The target is a glutathione peroxidase from an unclassified Candidatus Cardinium. The site is a patch of loops and short helices, with exposed hydrophobic side chains among positively charged ones.

Target sequence: MHTNTAKDFSFTLLDGTLFKFSNQDVLVVNTASQCGFARQFNALQELHDRYHAQGFTVLGVSSQSFRKQEFDQPCEIAAAIKNKCNRVTFPITQLAAVRGKSIHPFYAWAATQVSLLGRPKWNFHKYLIGKDGRCITWFSSVTDPLAPNVIDAVEAALANQ

The starting design, a 63-residue minibinder, lays two helices across this patch: MSYEEELKEEIKELLDEIKETERALEKASEEGDEELKEDLEFLLEEVKEEFEYKKEELEEAKQ

Predicted structure:
Amino acid sequence: MHTNTAKDFSFTLLDGTLFKFSNQDVLVVNTASQCGFARQFNALQELHDRYHAQGFTVLGVSSQSFRKQEFDQPCEIAAAIKNKCNRVTFPITQLAAVRGKSIHPFYAWAATQVSLLGRPKWNFHKYLIGKDGRCITWFSSVTDPLAPNVIDAVEAALANQ
Amino acid sequence: MSYEEELKEEIKELLDEIKETERALEKASEEGDEELKEDLEFLLEEVKEEFEYKKEELEEAKQ
Repeated sequence: MHTNTAKDFSFTLLDGTLFKFSNQDVLVVNTASQCGFARQFNALQELHDRYHAQGFTVLGVSSQSFRKQEFDQPCEIAAAIKNKCNRVTFPITQLAAVRGKSIHPFYAWAATQVSLLGRPKWNFHKYLIGKDGRCITWFSSVTDPLAPNVIDAVEAALANQ
Repeated sequence: MSYEEELKEEIKELLDEIKETERALEKASEEGDEELKEDLEFLLEEVKEEFEYKKEELEEAKQ
């Protein structure tokens, strides 16, 4: 039986180019620049800096799904993120829904790959996607991107060739 | 794993998430971080609703 992987999906980035899952480990995080959790942008950037050269990427998925805490337009989103973190070099998408009737296909797929508990309950929910495109695990909105369990999972994924 | 055992595991995971969120909320309150506190309150409500739903599912599975 053929099973989809994350490689079957793509996102449009703020600059209009496409992000596609490749042979990298990816932490997919639904973001909102006006959320109290937006301080996590700094930790996400540090995580990205630390592991990017080893084949890891953070992907920030801009979302209004939880109380519309993100701007409508890509230029406004980019400006708001810059206000929270001077330097973000990981890819950031245009708006995508992470739940509900208009859910982005990646998120609809991810919900079938982990227990229902692992679907986004708030902004800054995290899915870790392996090089082969499989969903390895998830982390809740309150989990800091630099928490020991996140670091351990990312390093384990990188070691798994 | 049985359906009942899966529900028990899910309930345990939700309880852990509730505890983690409550700790984060306490810290945000102590620091006076009203914006983060408000978002943590919404998240806590979501997790608690799912927890109660799963507890009801478990009770029905025992019948």

All structures and binding effects here are computed, not measured. Each trial makes its swaps in the incumbent, the best design so far, and is compared with it.

The L36F+L40M change seems to hurt predicted binding badly. In the binder's second helix, both leucines rest against target F37, and L36 also meets target G36 and R39. The variant has no reliable docked position. The new side chains are still hydrophobic, so shape may be the trouble, though either could be responsible.

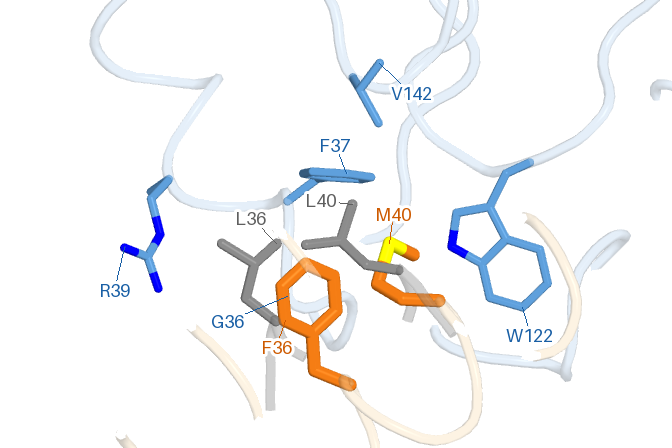
L36F+L40M near target G36, F37 and R39, with old side chains gray, new ones orange and target residues blue. The close-ups each come from a single predicted structure, whose polar contacts are dashed; the text counts only contacts that most of the models share.

E35D+D39P weakens predicted binding. Binder D39, in the second helix, lies against target C35 and F37 and hydrogen-bonds to target Q69 and the G36 backbone. Proline keeps some packing but makes neither bond, and it tends to distort helices. The shorter binder D35 only grazes target G36 and R39. The lost bonds are a plausible cause.

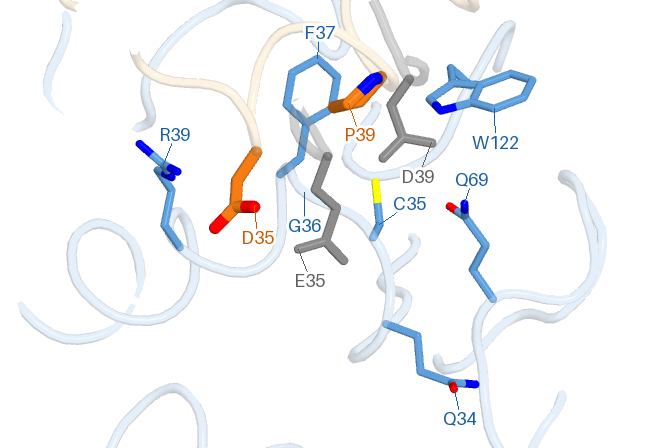
E35D+D39P beside target C35, G36, F37 and Q69.

Once E10Y+E17W is in the sequence, affinity is expected to be much lower. Both swaps fall in the first helix, where E10 touches target L117, and E17 meets target S140 and forms a salt bridge with target K121. No dependable pose emerges. Tryptophan cannot make that bridge, and either ring may be too bulky.

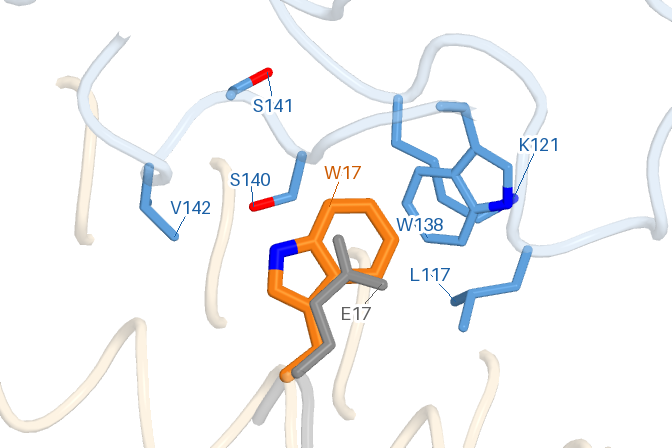
E17W with target L117, K121 and S140.

Per the model, E10F+F42D probably lowers affinity for the target sharply. Binder F10 touches target L117, as the glutamate does. In the second helix, F42 lies against target R67 and W122, and aspartate keeps the tryptophan contact while forming a salt bridge with the arginine. These contacts do not explain so large a drop, and an added salt bridge evidently guarantees nothing.

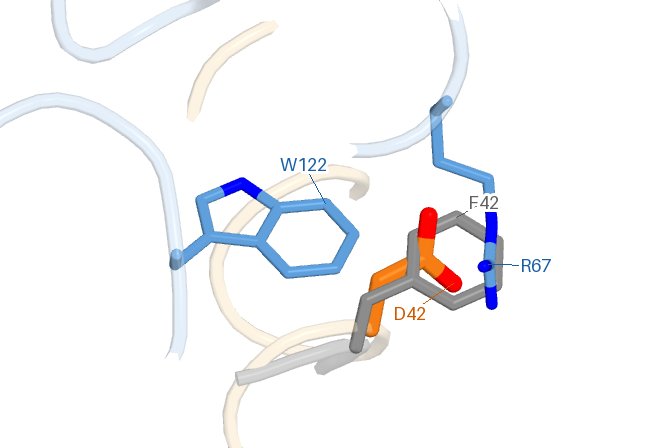
F42D beside target R67 and W122.

Note on E10F+E50Y: predicted binding goes far down. Binder E50, late in the second helix, touches target L117 and pairs with target R119. Tyrosine removes that charge, and the model cannot place the variant with confidence. Every variant so far with a ring at binder position 10 has fared badly, which casts suspicion on it, although each carries another swap.

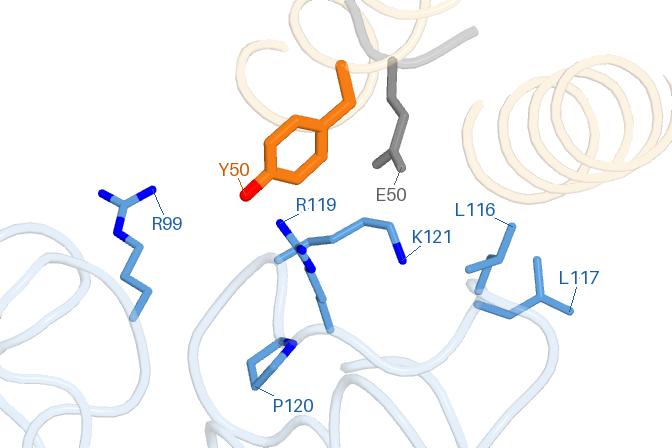
E50Y near target L117 and R119.

The E10Q+E35Q change seems to help predicted binding. Binder Q10 still touches target L117 and binder Q35 still touches target G36, while binder D39 gains contact with target W122. Glutamine keeps the size of glutamate without the charge, which may suit neighbors that offer no countercharge. The pair shares the credit, and this design becomes the incumbent.

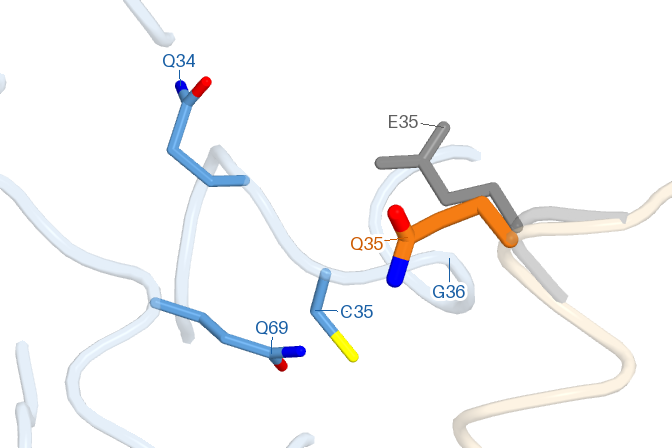
E35Q beside target Q34, C35 and G36.

E17Y+L40W greatly weakens predicted binding. The swaps remove binder E17's salt bridge with target K121 and put a large ring where binder L40 meets target F37. No trustworthy complex results. Both positions have now been changed in separate unsuccessful pairs, hinting that they have little room to spare.

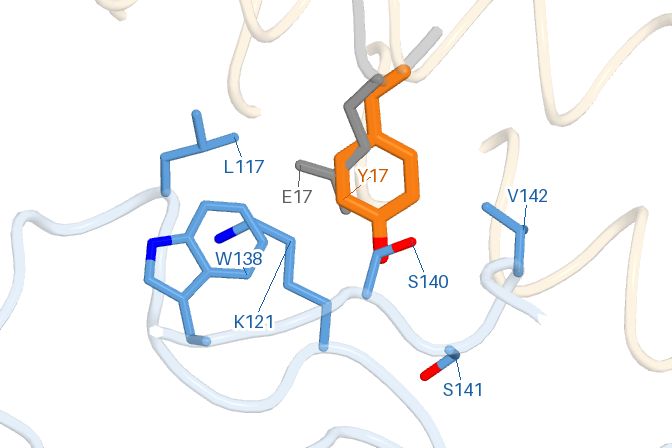
E17Y with target K121, S140 and V142.

Once A24K+F42Q is in the sequence, affinity is expected to be about unchanged. In the first helix, lysine keeps the alanine's contact with target V142 and adds a hydrogen bond to its backbone. Binder Q42 still lies against target R67 and W122 and hydrogen-bonds to the arginine. Position 42 apparently need not be aromatic, but the new bonds bring no net gain, so the incumbent stays.

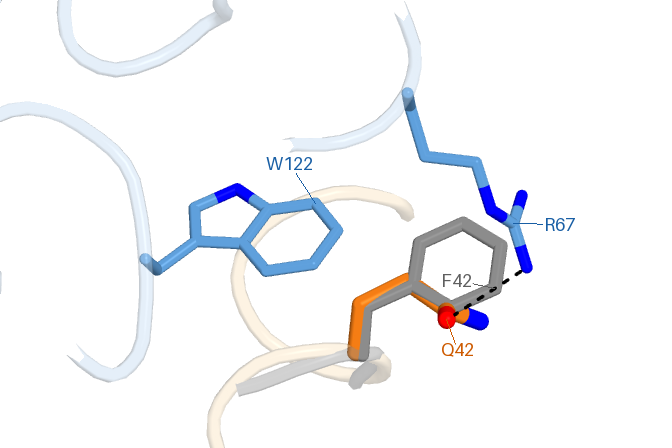
F42Q beside target R67 and W122.

Per the model, Q35W+L36F probably does not alter affinity for the target much. Binder W35 spreads from target G36 onto Q34 and C35, and binder F36 adds target R39 to the leucine's contacts with G36 and F37. The wider coverage earns nothing overall, and neither swap is kept. Since phenylalanine is tolerated here, L40M becomes the likelier culprit in the first trial.

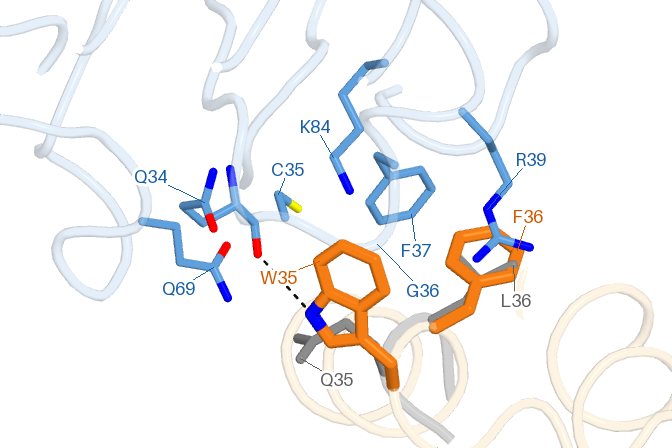
Q35W+L36F along target Q34, C35, G36, F37 and R39.

Note on L40K+K54R: predicted binding goes down steeply. The variant finds no convincing pose. Binder K54, toward the end of the second helix, only brushes target L117, and arginine preserves its charge. L40K is the more drastic swap, putting a charge where leucine covers target F37, and is the more probable cause.

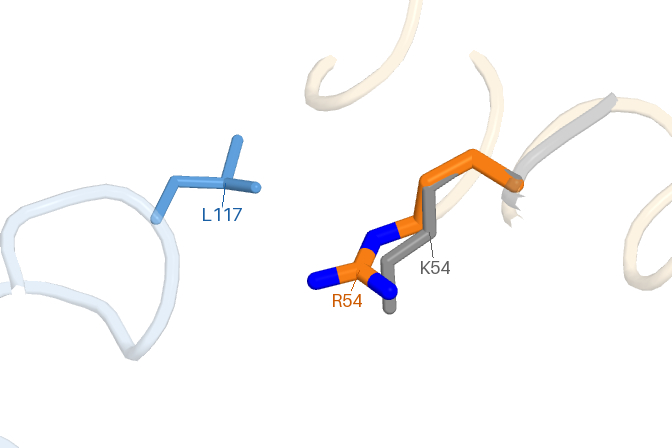
K54R near target L117, with the variant laid onto the incumbent's pose.

The L43Y+E50D change seems to help predicted binding. Binder L43, midway along the second helix, touches target K121 and W122; tyrosine keeps both and extends to target S141 and V142. The shorter binder D50 leaves target L117 and R119 to form a salt bridge with target K121. Binder E17 gives up its own bridge to that lysine and hydrogen-bonds to target S140. Fuller packing and the rearranged charge pair may both contribute, and both swaps join the incumbent.

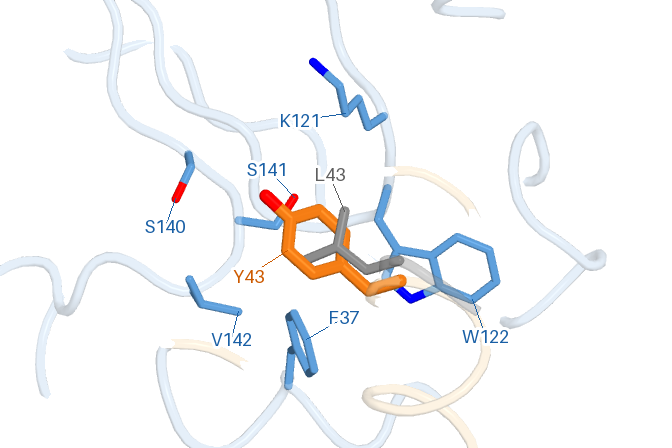
L43Y among target K121, W122, S141 and V142.

L36F+D39M severely weakens predicted binding. The model offers no reliable placement. Phenylalanine at binder position 36, beside target F37, has been tolerated once, so suspicion falls on the methionine. Its side chain cannot reproduce the aspartate's hydrogen bonds to target Q69 and the G36 backbone.

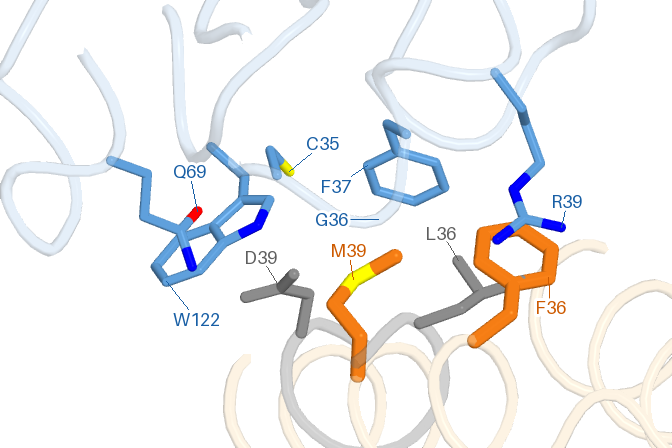
L36F+D39M beside target G36, F37, R39 and Q69.

Once E31R+D39Y is in the sequence, affinity is expected to be far lower. Binder E31, at the end of the first helix, forms a salt bridge with target R39, so arginine sets like charges together. Tyrosine puts a bulky ring where binder D39 bonds to target G36 and Q69. Either could explain why no credible pose appears.

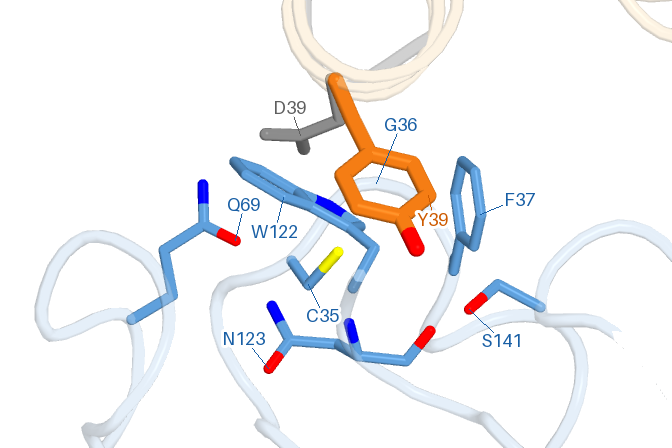
D39Y near target C35, G36, F37 and Q69, with the variant laid onto the incumbent's pose.

Per the model, Q10W+Y43Q probably lowers affinity for the target a great deal. Binder W10 touches target L117, as the glutamine does. Binder Q43 keeps target W122 but loses the tyrosine's contacts with target K121, S141 and V142, and salt bridges shift elsewhere. The result fits a need for broad packing at position 43, but another ring at position 10 may share the blame.

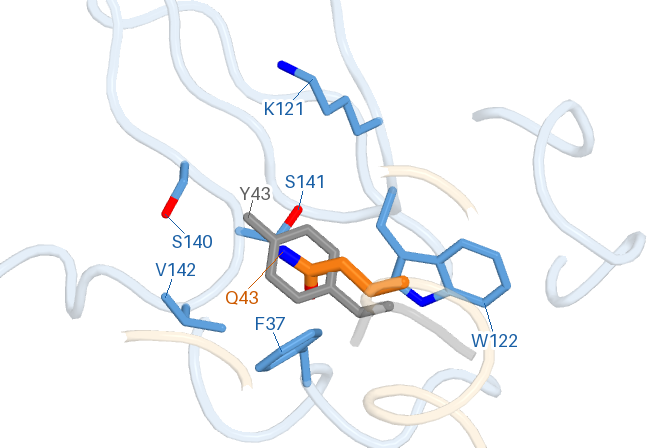
Y43Q among target K121, W122, S141 and V142.

Note on Q35R+D39E: predicted binding goes down. Binder R35 stays against target G36 and adds a hydrogen bond to the target Q34 backbone. Binder E39 preserves the aspartate's bonds and adds one to target W122. However, binder L36 loses contact with target G36, and binder Y43 and D50 lose packing against target K121. The longer side chains may nudge the helix out of its seat, at a cost that outweighs the local gains.

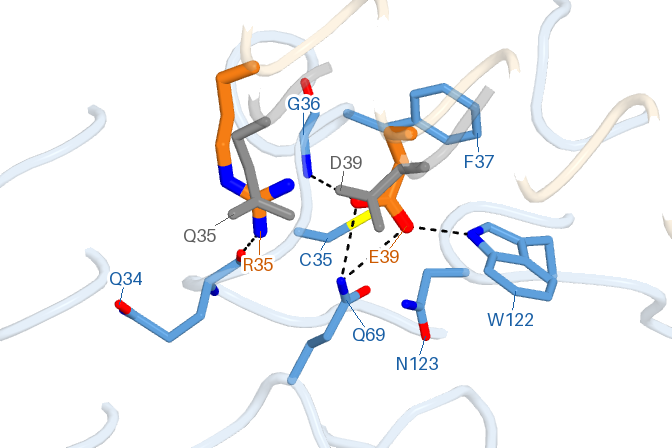
Q35R+D39E beside target Q34, G36, Q69 and W122.

The E20R+F42M change seems to do next to nothing to predicted binding. Binder E20, in the first helix, rests against target V142, which arginine only skims. Methionine keeps the phenylalanine's contacts with target R67 and W122, further suggesting that binder position 42 is permissive. The incumbent stands.

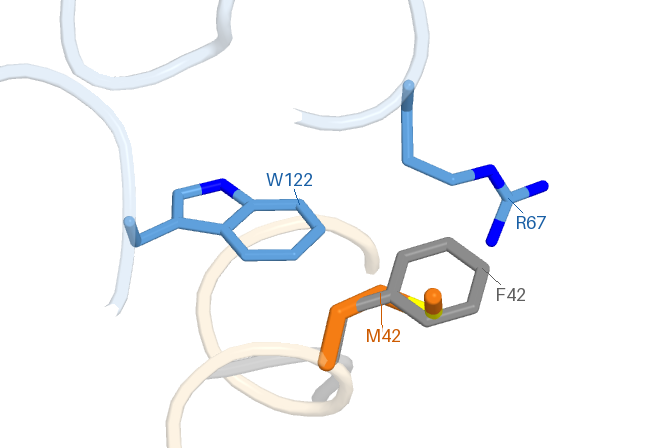
F42M beside target R67 and W122.

E13M+A24M improves predicted binding. In the incumbent's first helix, E13 hardly reaches target L117 and A24 has no steady partner. Now M13 lies against target W138, on a strand, and M24 against target V142. Long, flexible, nonpolar side chains plausibly suit these hydrophobic partners. Binder E46, Y53 and K54 also gain contact with target K121, L116 and L117, respectively, although binder E31 loses its bridge to target R39. Both swaps are carried forward, with the credit undivided.

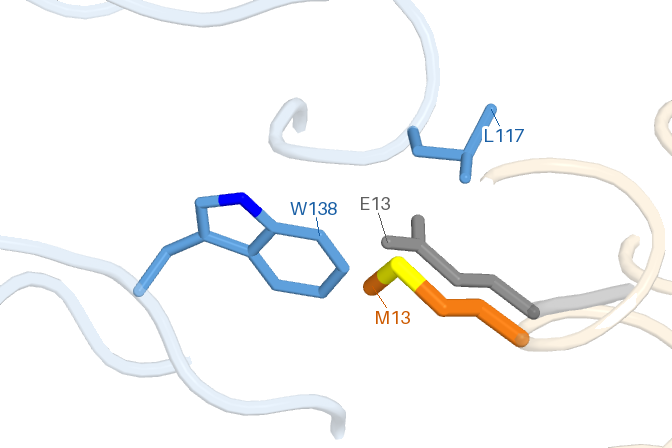
E13M near target L117 and W138.

Once M24I+L36D is in the sequence, affinity is expected to be lower. Isoleucine keeps the contact with target V142. Binder D36 forms a salt bridge with target R39, but gives up the leucine's packing against target G36 and F37, and binder D33 loses its own bridge to that arginine. Hydrophobic cover is probably traded for a bridge that merely replaces another. Neither swap is kept.

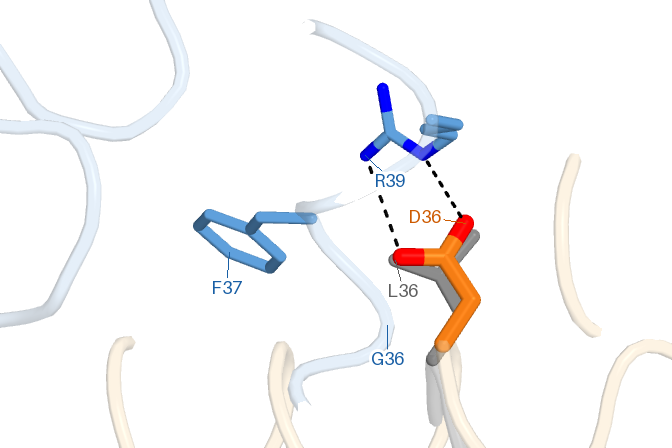
L36D beside target G36, F37 and R39.

The best design overall carries E10Q+E13M+A24M+E35Q+L43Y+E50D. It is predicted to bind far better than the start, with a confidently modelled interface.

Final sequence: MSYEEELKEQIKMLLDEIKETERMLEKASEEGDEQLKEDLEFYLEEVKEDFEYKKEELEEAKQ

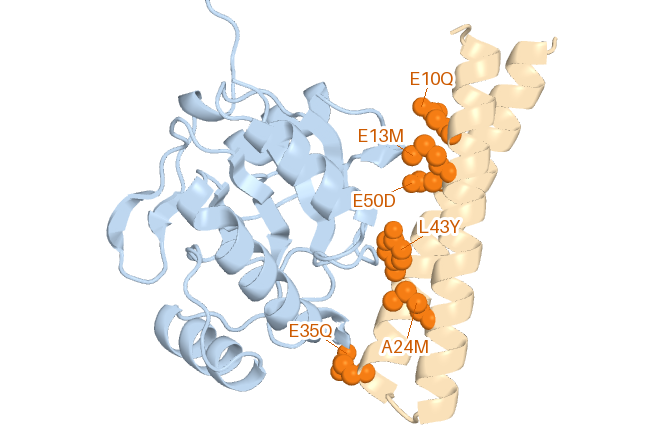
The final complex, with the target pale blue, the binder pale orange and side chains that differ from the start as orange spheres.

Because the swaps come in pairs, each positional preference is an inference. The predictions favor a second helix that covers target F37 with hydrophobic side chains at binder positions 36 and 40, with leucine the safest choice at both. Between them, they favor a short aspartate at 39, bonded to target Q69 and the G36 backbone. Tyrosine at binder 43 spans target K121, W122, S141 and V142, while aspartates at binder 33 and 50 pair with target R39 and K121. Binder position 42, beside target R67 and W122, accepts phenylalanine, methionine or glutamine.

In the first helix, the predictions favor methionines at 13 and 24 for target W138 and V142, glutamate at 17 for target S140, and glutamine at 10, which joins binder L14 against target L117. Uncharged glutamine also suits binder position 35, late in the binder's approach to target G36. The predictions disfavor rings at binder 10 and 17, replacing binder D39 or L40, and putting charges at binder 36 or 40 in place of hydrophobic cover for target F37.